# Residue replacements in a minibinder against a DUF192 domain-containing protein

The binder covered two stretches of its target, a DUF192 domain-containing protein from the Bacteroidota/Chlorobiota group. One was the largely hydrophobic N-terminal segment, a loop running into a helix. The other was a more polar patch of loops around a short helix near the C-terminus.

Target sequence: MKYLLPAIVAASLALTIGSCSQSTDQPDPKPENGSRGSRTLEYVTTVSFLTVQGDTISTIEAALADDDKERSQGLMDVQNLPASKGMLFIFDENKPRSFWMANTPLPLDIIFVNANKEIVRIHHSTQPFSEKNLTSSQPAQYVIEVNAGYCVSHDIQEGMKVAL

Starting binder, an 87-residue minibinder: MSEEERFYRLFKKFLRNKGDKEELAKNLDAIFDFFIELGFDKEDAEETKKEFKKEAKKVEVEEQLENFKRFVYTILYDGFREYEENQ

Predicted starting complex, target first:
């Protein structure tokens, strides 16, 4: 049986690499700190990813979402997330969770963490604007969002730990 | 070495590229050879690789390189998941 690779959409790939299109149809030609479809994050905490033995693998600086409004916003309208940055979601309870990416323009790794600071599920390489619900399947109290490929690049796997 | 370990090793090397375009092209070659070994259609793989190499030549800034690498990974990760689901 022959397998096919996903079709490459040239337009979306050009958007990703920032190919300059001088003939763009405008509503907004210069998005600098604009309010429409662009939001600046404040990175106020750190997350360290640890081996099962507790050795530090890597550290990110994270924006924090710890109330209903912040959690609903997430990375909505964030067009750029630097490689060493992310978002930390804090929930009140350690229970199975579902995450929805419909308004997120960035490809991400979604990391579910339980109350014991253990990684219980990683959804690698989520598609931007996906309507797919991403579940933890096991209890989770924290969610960490990083750029797609971060976990592969740093050898971060389920069963490992985090320091928040 | 399992196929999953080879997948992650190849993509880890690709994702860690620091802007060396010659090495980036070699990383893409190795990844597509791996997919052909897994049984992906050779003509589809060669066409996809050609498109990625064409777009890789347009990358001029480090931020754009990071975005390119993440989008390439996202697309090819879906391909590897399809392979795994059909084993």

All structures and outcomes here came from computation rather than measurement, and real binding may differ.

At the start, binder helix 1 lay against target Val152, Ser153 and Asp155. Helices 2 and 3 and the loop between them met the target's N-terminal segment, while helix 4 spanned both stretches. Each trial made one or more replacements in the running best, which was initially the starting binder.

## Trial 1: p.Val59Met/p.Glu82Arg

It seemed that p.Val59Met/p.Glu82Arg, placed in the running best, was highly unfavorable to predicted binding. Binder Val59, in a loop, had rested against target Ile17, while Glu82 in helix 4 only grazed target Leu4. The variant could not be placed reliably on the target, so neither the longer methionine nor the charge reversal could be singled out. Both were discarded.

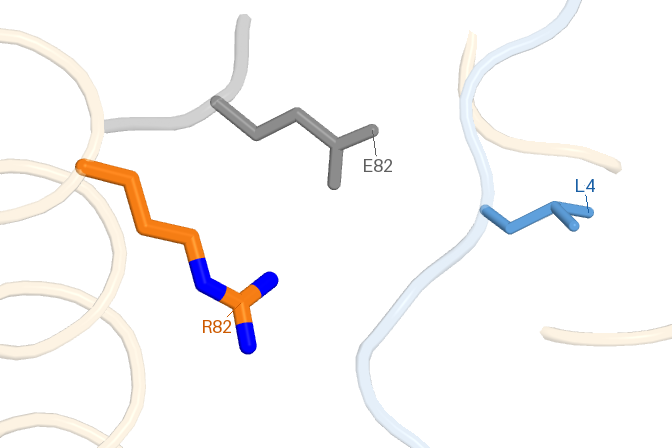
The p.Glu82Arg replacement near target Leu4, laid onto the earlier pose, with the old side chain gray, the new one orange and target residues blue. Throughout, dashed lines are the polar contacts of just the one model drawn; only those that persist from model to model count as bonds in the text.

## Trial 2: p.Tyr8Phe

The predicted annotation for p.Tyr8Phe was strongly affinity-reducing. Binder Tyr8, in helix 1, had leaned on target Val152, and the variant had no dependable pose. Phenylalanine keeps the ring and lacks only the hydroxyl, which suggested that this group mattered, although the hydrophobic contact did not explain why. Tyrosine stayed.

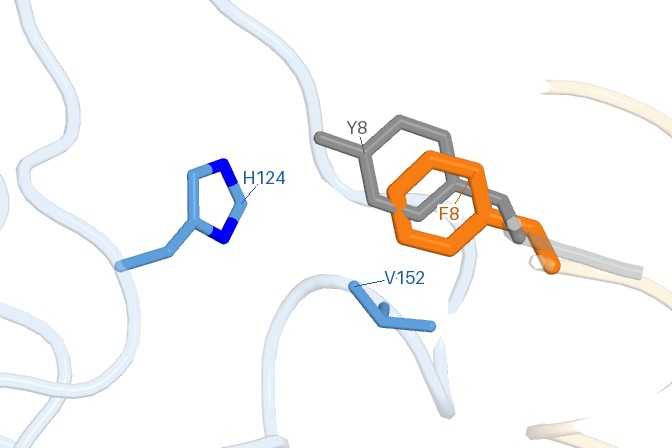
The p.Tyr8Phe replacement laid onto the earlier pose, with target His124 and Val152.

## Trial 3: p.Gly79Ser

With p.Gly79Ser in place, the binder was predicted to outperform the running best. In helix 4, Gly79 had brushed target Pro6, and serine lightly touched both Leu5 and Pro6. Elsewhere, binder Asp44 gained contact with target Leu5, and binder Arg70 reached target Pro107 and hydrogen-bonded to Asn147. Serine is less flexible than glycine and may have steadied the helix. It was carried forward.

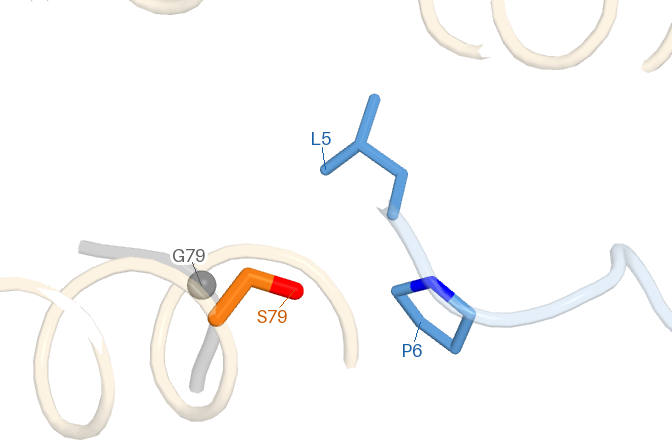
The p.Gly79Ser replacement beside target Leu5 and Pro6.

## Trial 4: p.Phe40Met

In the model, p.Phe40Met appeared very unfavorable to binding. From the loop after helix 2, binder Phe40 had covered target Tyr3, Leu4 and Leu5, whereas the methionine variant found no trustworthy placement. Both side chains are hydrophobic, but a broad, rigid ring probably supported this extended stretch better than a flexible chain. Phenylalanine was retained.

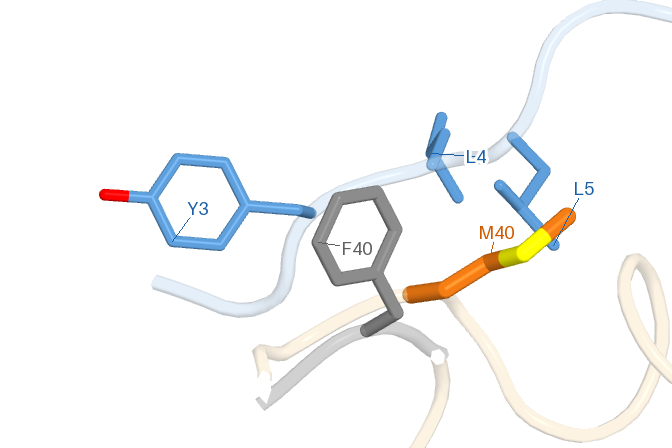
The p.Phe40Met replacement laid onto the earlier pose, with target Tyr3, Leu4 and Leu5.

## Trial 5: p.Tyr8Phe

The computed annotation for p.Tyr8Phe, now combined with Ser79, was again strongly affinity-reducing. Binder Tyr8 had still lain against target Val152, and removing its hydroxyl once more left the pose uncertain. The preference for tyrosine thus held in both backgrounds, and the running best was unchanged.

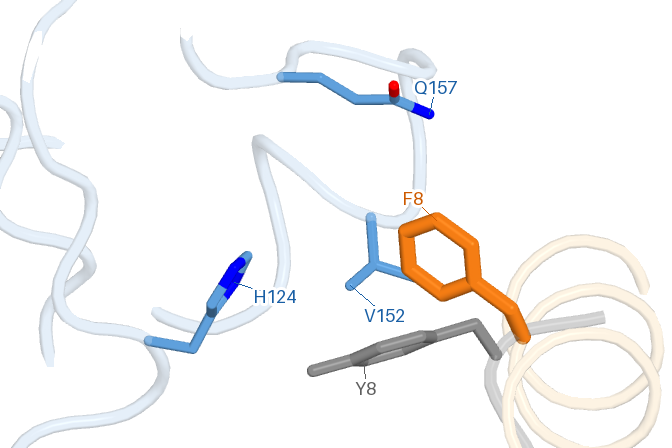
The p.Tyr8Phe replacement laid onto the earlier pose, with target His124, Val152 and Gln157.

## Trial 6: p.Asp44Val/p.Tyr77His

Carrying p.Asp44Val/p.Tyr77His, the binder was expected to fall far below the running best. Binder Asp44, in helix 3, had touched target Leu5 and hydrogen-bonded to its backbone, and Tyr77, in helix 4, had lain against target His124 and Ser125. No reliable pose remained. Valine's side chain cannot hydrogen-bond and histidine offers a smaller ring, so either could have contributed. Neither was kept.

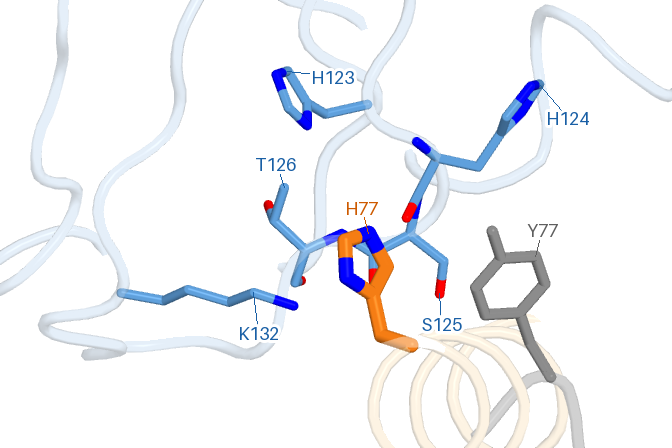
The p.Tyr77His replacement laid onto the earlier pose, with nearby target residues including His124 and Ser125.

## Trial 7: p.Arg16Asn/p.Asn86Glu

It seemed that p.Arg16Asn/p.Asn86Glu worked against predicted binding. Binder Arg16, in helix 1, had formed a hydrogen bond to the target Ser153 backbone and a salt bridge with Asp155. Asn86, late in helix 4, had touched target Tyr3. The variant's placement was uncertain. Asparagine lacks arginine's reach and charge, a plausible cause, but the two effects were not separated. The pair was dropped.

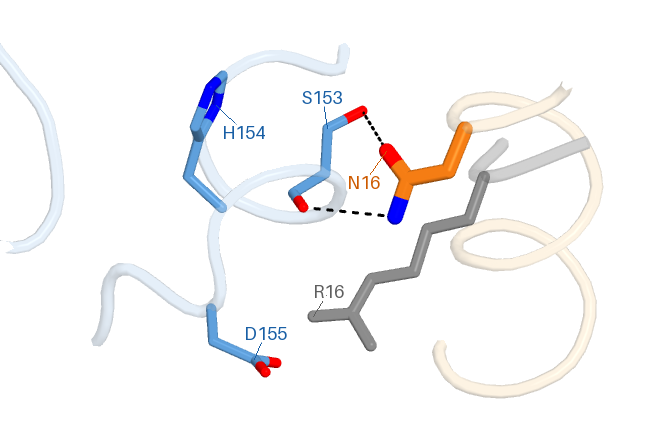
The p.Arg16Asn replacement near target Ser153, His154 and Asp155.

## Trial 8: p.Arg70Ile

The predicted annotation for p.Arg70Ile was affinity-enhancing. In helix 4, binder Arg70 had contacted target Pro107, Asn147 and Ala148, with a hydrogen bond to Asn147. Isoleucine kept only a nonpolar contact with Asn147. Binder Lys12 gained target Ser153 and binder Glu66 gained target Ala83, while other contacts lapsed, including the hydrogen bond from binder Thr74 to target Ser125.

These exchanges did not clearly explain the gain, though a compact, uncharged side chain may have been easier to bury here. Ile70 entered the running best.

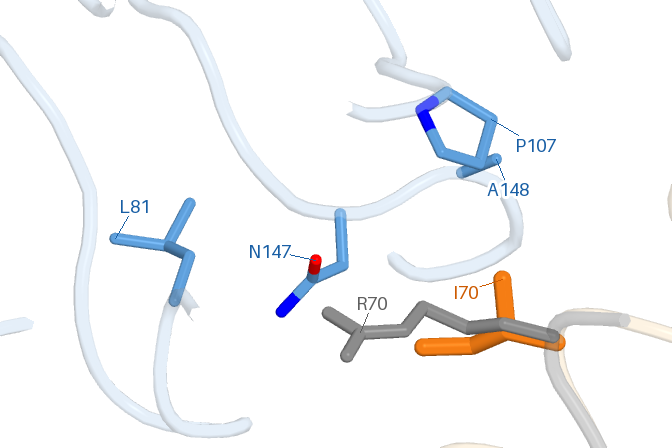
The p.Arg70Ile replacement among target Leu81, Pro107, Asn147 and Ala148.

## Trial 9: p.Arg16His

With p.Arg16His in place, the binder greatly underperformed the running best in the prediction. Binder Arg16 had pressed against target Ser153 and hydrogen-bonded to its backbone, but histidine only skimmed that residue. A new contact between binder Asn67 and target Thr16 did not compensate. As with asparagine, the side chain was probably too short to stand in for arginine, which stayed.

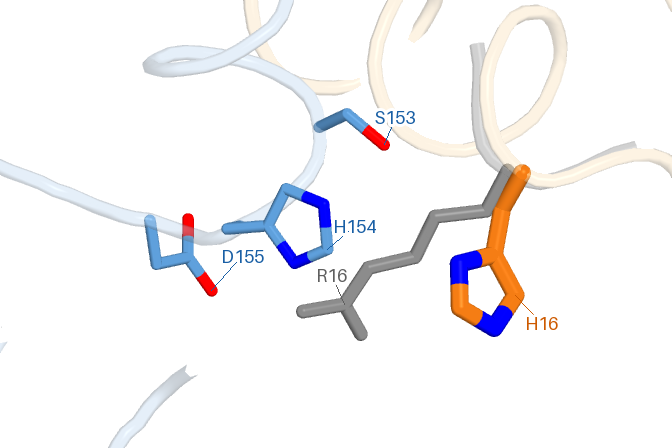
The p.Arg16His replacement near target Ser153, His154 and Asp155.

## Trial 10: p.Phe11Thr/p.Thr74Ser

Placed in the running best, p.Phe11Thr/p.Thr74Ser appeared favorable to modelled binding. Binder position 11, in helix 1, stayed at the fringe of target Val152, and position 74, in helix 4, still met target Pro107. The changes came elsewhere: binder Tyr8 gained a hydrogen bond to target Asp155, and binder Phe35 and Phe40 reached target Leu4 and Lys2, respectively. Binder Lys12 lost target Ser153, and binder Phe52 lost target Ile8.

Smaller side chains may have let the binder settle differently, though neither replacement was isolated. Both were carried forward.

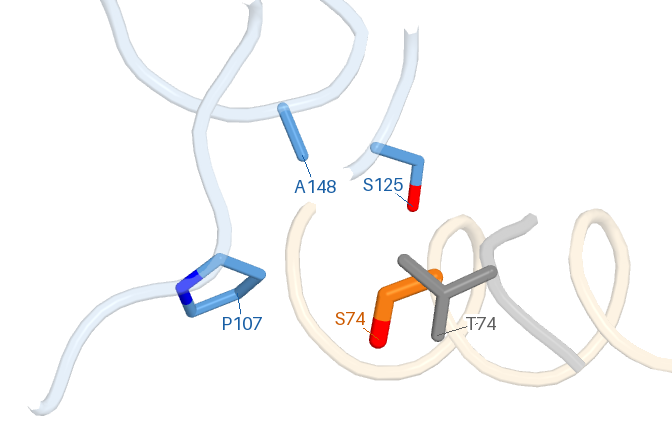
The p.Thr74Ser replacement with target Pro107, Ser125 and Ala148.

## Trial 11: p.Asp44Gln

The computed annotation for p.Asp44Gln was affinity-neutral. Binder Asp44 had by then touched target Tyr3 and hydrogen-bonded to the Leu4 backbone, whereas glutamine simply lay against Leu4. Binder Phe32 and Phe35 switched from target Leu4 to Leu5, and binder Gly39 gained a backbone hydrogen bond with target Tyr3. This rearrangement apparently offset the loss, suggesting that the negative charge was dispensable. Glutamine was not adopted.

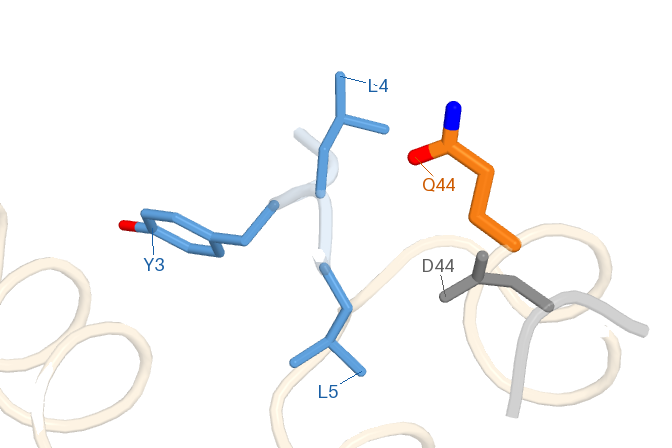
The p.Asp44Gln replacement beside target Tyr3, Leu4 and Leu5.

## Trial 12: p.Lys12His

With p.Lys12His, the binder was predicted to underperform the running best. Binder Lys12, in helix 1, had touched target Val152 and formed a salt bridge with Asp155. Histidine, shorter and mostly uncharged, kept only Val152, and the pose shifted. Binder Leu15 and Lys18 gained hydrogen bonds to target Ser153, but Arg16 lost its own, and Tyr8 left target Val152 and Asp155. Losing the charge pair may have loosened the helix. Lysine was retained.

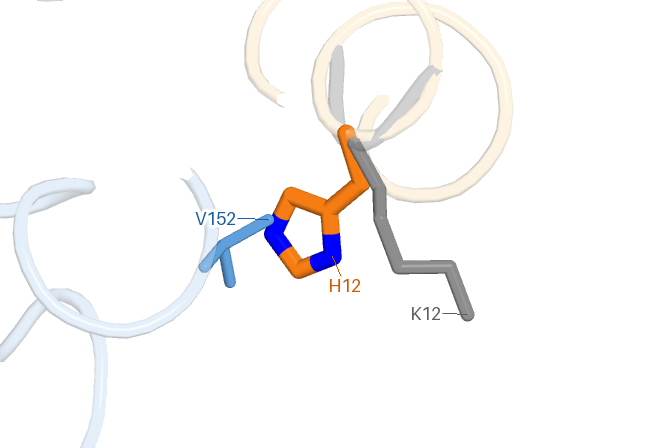
The p.Lys12His replacement near target Val152, with the old binder laid onto the new pose.

## Trial 13: p.Glu66Tyr

It seemed that p.Glu66Tyr was inconsequential for predicted binding. Binder Glu66, in helix 4, had touched target Ala83. Tyrosine kept that contact and also reached and hydrogen-bonded to target Asn147, while binder Tyr83 lost target Lys2. An added hydrogen bond need not pay off, perhaps because it replaces bonds to water. Glutamate stayed.

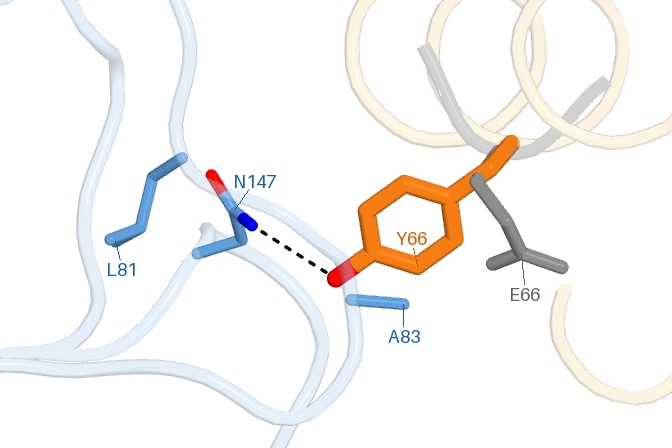
The p.Glu66Tyr replacement with target Leu81, Ala83 and Asn147.

## Trial 14: p.Ile70Ala/p.Phe71Leu

The expected annotation for p.Ile70Ala/p.Phe71Leu was affinity-reducing. In helix 4, binder Ile70 had sat against target Asn147, which alanine scarcely reached. Binder Phe71 had bridged target Leu13, Thr16, Ile17 and Pro107, and leucine lost Ile17. New contacts with target Asn80 and Val9 did not make up the difference. Shrinking both neighbors probably left the interface underfilled, although their shares were unknown. Both replacements were discarded.

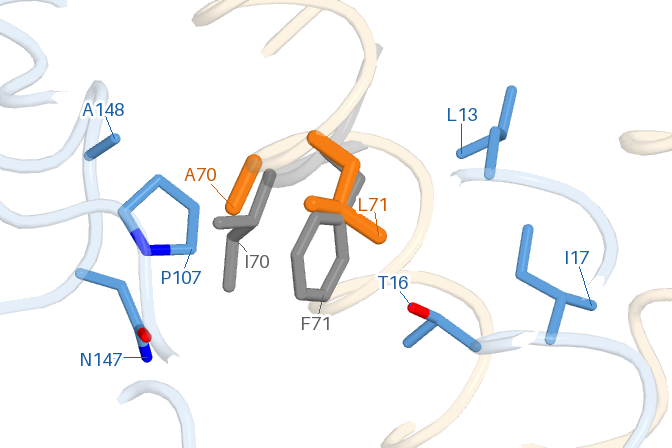
The p.Ile70Ala/p.Phe71Leu replacements with target Leu13, Thr16, Ile17, Pro107, Asn147 and Ala148.

## Trial 15: p.Asp41Asn/p.Gln64His

With p.Asp41Asn/p.Gln64His in place, the binder roughly matched the running best in the model. Binder Asp41, in the loop before helix 3, had touched target Met1 and Tyr3 and shared a backbone hydrogen bond with Lys2. Asparagine only grazed Lys2. In helix 4, Gln64 had met target Ser21, while histidine found no consistent partner. These contacts apparently contributed little, and the pair was not kept.

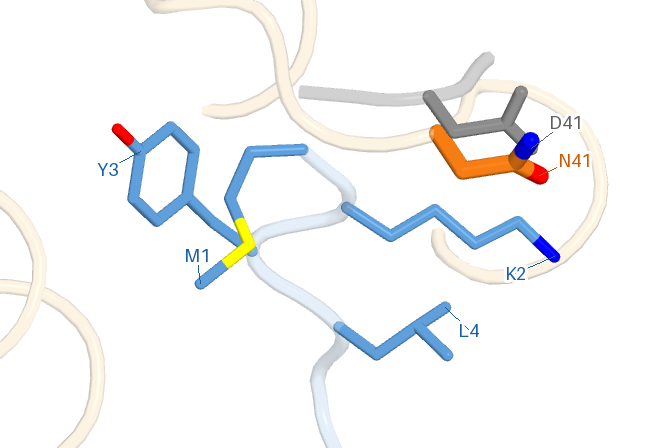
The p.Asp41Asn replacement near target Met1, Lys2, Tyr3 and Leu4.

## Trial 16: p.Ser74Lys

In the running best, p.Ser74Lys appeared to make little difference to predicted binding. Lysine met target Pro107 as serine had, but the pose shifted. Binder Tyr8 lost target Val152 and Asp155, and Lys12 lost its salt bridge. In exchange, binder Arg16 contacted target Val152 and Asp155, and the Leu15 backbone hydrogen-bonded to target Ser153. Helix 1 seemed to have found a comparable arrangement. Serine stayed.

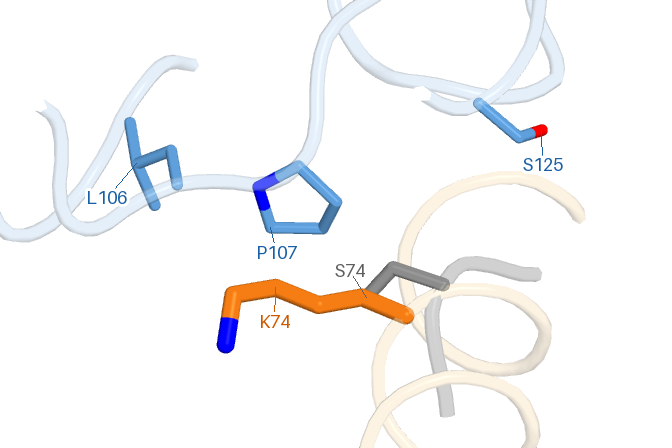
The p.Ser74Lys replacement with target Leu106, Pro107 and Ser125.

## Trial 17: p.Lys12Met

The predicted annotation for p.Lys12Met was strongly affinity-reducing. Binder Lys12 had lain against target Val152 and paired with Asp155, and the methionine variant had no credible pose. Methionine approximates lysine's length without its charge. Together with the histidine result, this suggested that a positive group mattered here, so lysine remained.

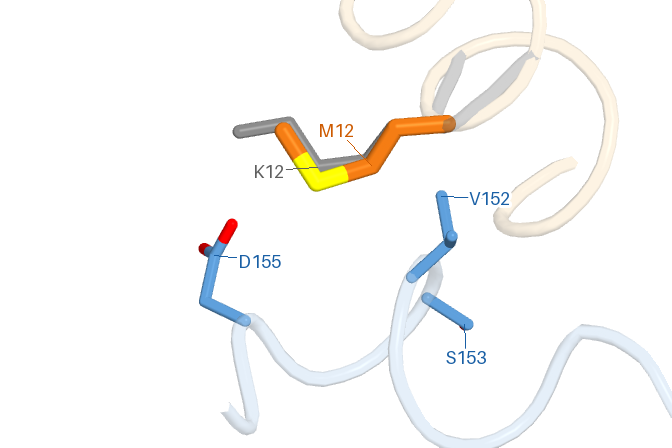
The p.Lys12Met replacement laid onto the earlier pose, with target Val152, Ser153 and Asp155.

## Trial 18: p.Phe32Ile/p.Asp44Ser

With p.Phe32Ile/p.Asp44Ser, the binder was computed to outperform the running best. Binder Phe32, in helix 2, had contacted target Leu4, whereas isoleucine only brushed Leu5. Asp44 had touched target Tyr3 and bonded to the Leu4 backbone, while serine rested on Leu4 and bonded to the Leu5 backbone. Binder Phe35 and Phe40 gained target Leu5, and binder Asp41 traded target Met1 for Lys2.

The smaller side chains may have let the target's N-terminal segment seat better, but the credit could not be divided. Both were kept.

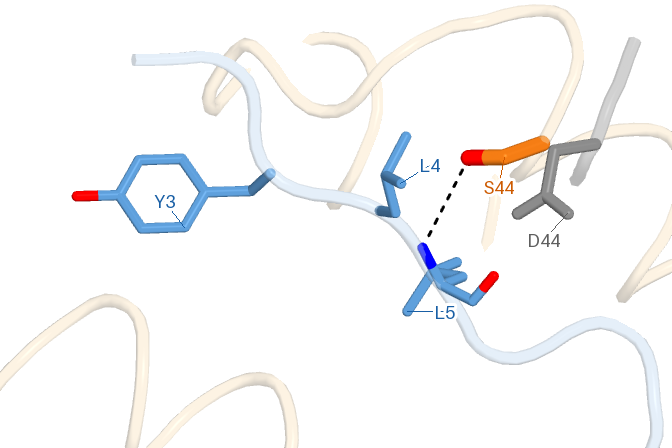
The p.Asp44Ser replacement beside target Tyr3, Leu4 and Leu5.

## The resulting design

The overall best design carried p.Phe11Thr/p.Phe32Ile/p.Asp44Ser/p.Arg70Ile/p.Thr74Ser/p.Gly79Ser. It was predicted to bind far better than the starting binder, with a confidently modelled interface.

Final sequence: MSEEERFYRLTKKFLRNKGDKEELAKNLDAIIDFFIELGFDKESAEETKKEFKKEAKKVEVEEQLENFKIFVYSILYDSFREYEENQ

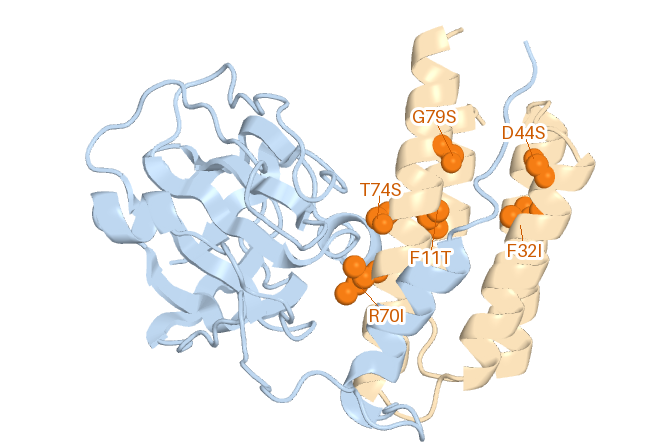
The whole final complex, with the target pale blue, the binder pale orange and side chains that differ from the start as orange spheres.

## What this target wants from a binder

Around target Val152, Ser153 and Asp155, the predictions favored tyrosine at binder position 8, lysine at 12 and arginine at 16. These combined hydrophobic contact with hydrogen bonding and positive charge. Removing the hydroxyl, or using shorter or uncharged substitutes for the basic residues, was predicted to weaken binding.

Along target Tyr3 to Leu5, the predictions favored an aromatic ring at binder position 40 over methionine. They also favored serine at 44, able to bond to the exposed target backbone, in combination with isoleucine at 32.

On binder helix 4, the predictions favored serine over glycine at 79 and isoleucine over arginine at 70, and disfavored shrinking positions 70 and 71 together. In the final model, binder Phe68, Phe71, Val72 and Ile75 formed a hydrophobic face against the target's N-terminal segment, while Tyr73 and Tyr77 covered target Ser125. Ser74 was favored only as a pair with Thr11.

The replacements p.Val59Met/p.Glu82Arg and p.Asp44Val/p.Tyr77His were strongly disfavored as pairs. Binder positions 41, 64, 66 and 74 tolerated the other replacements tried there, and extra contacts alone did not guarantee better predicted binding.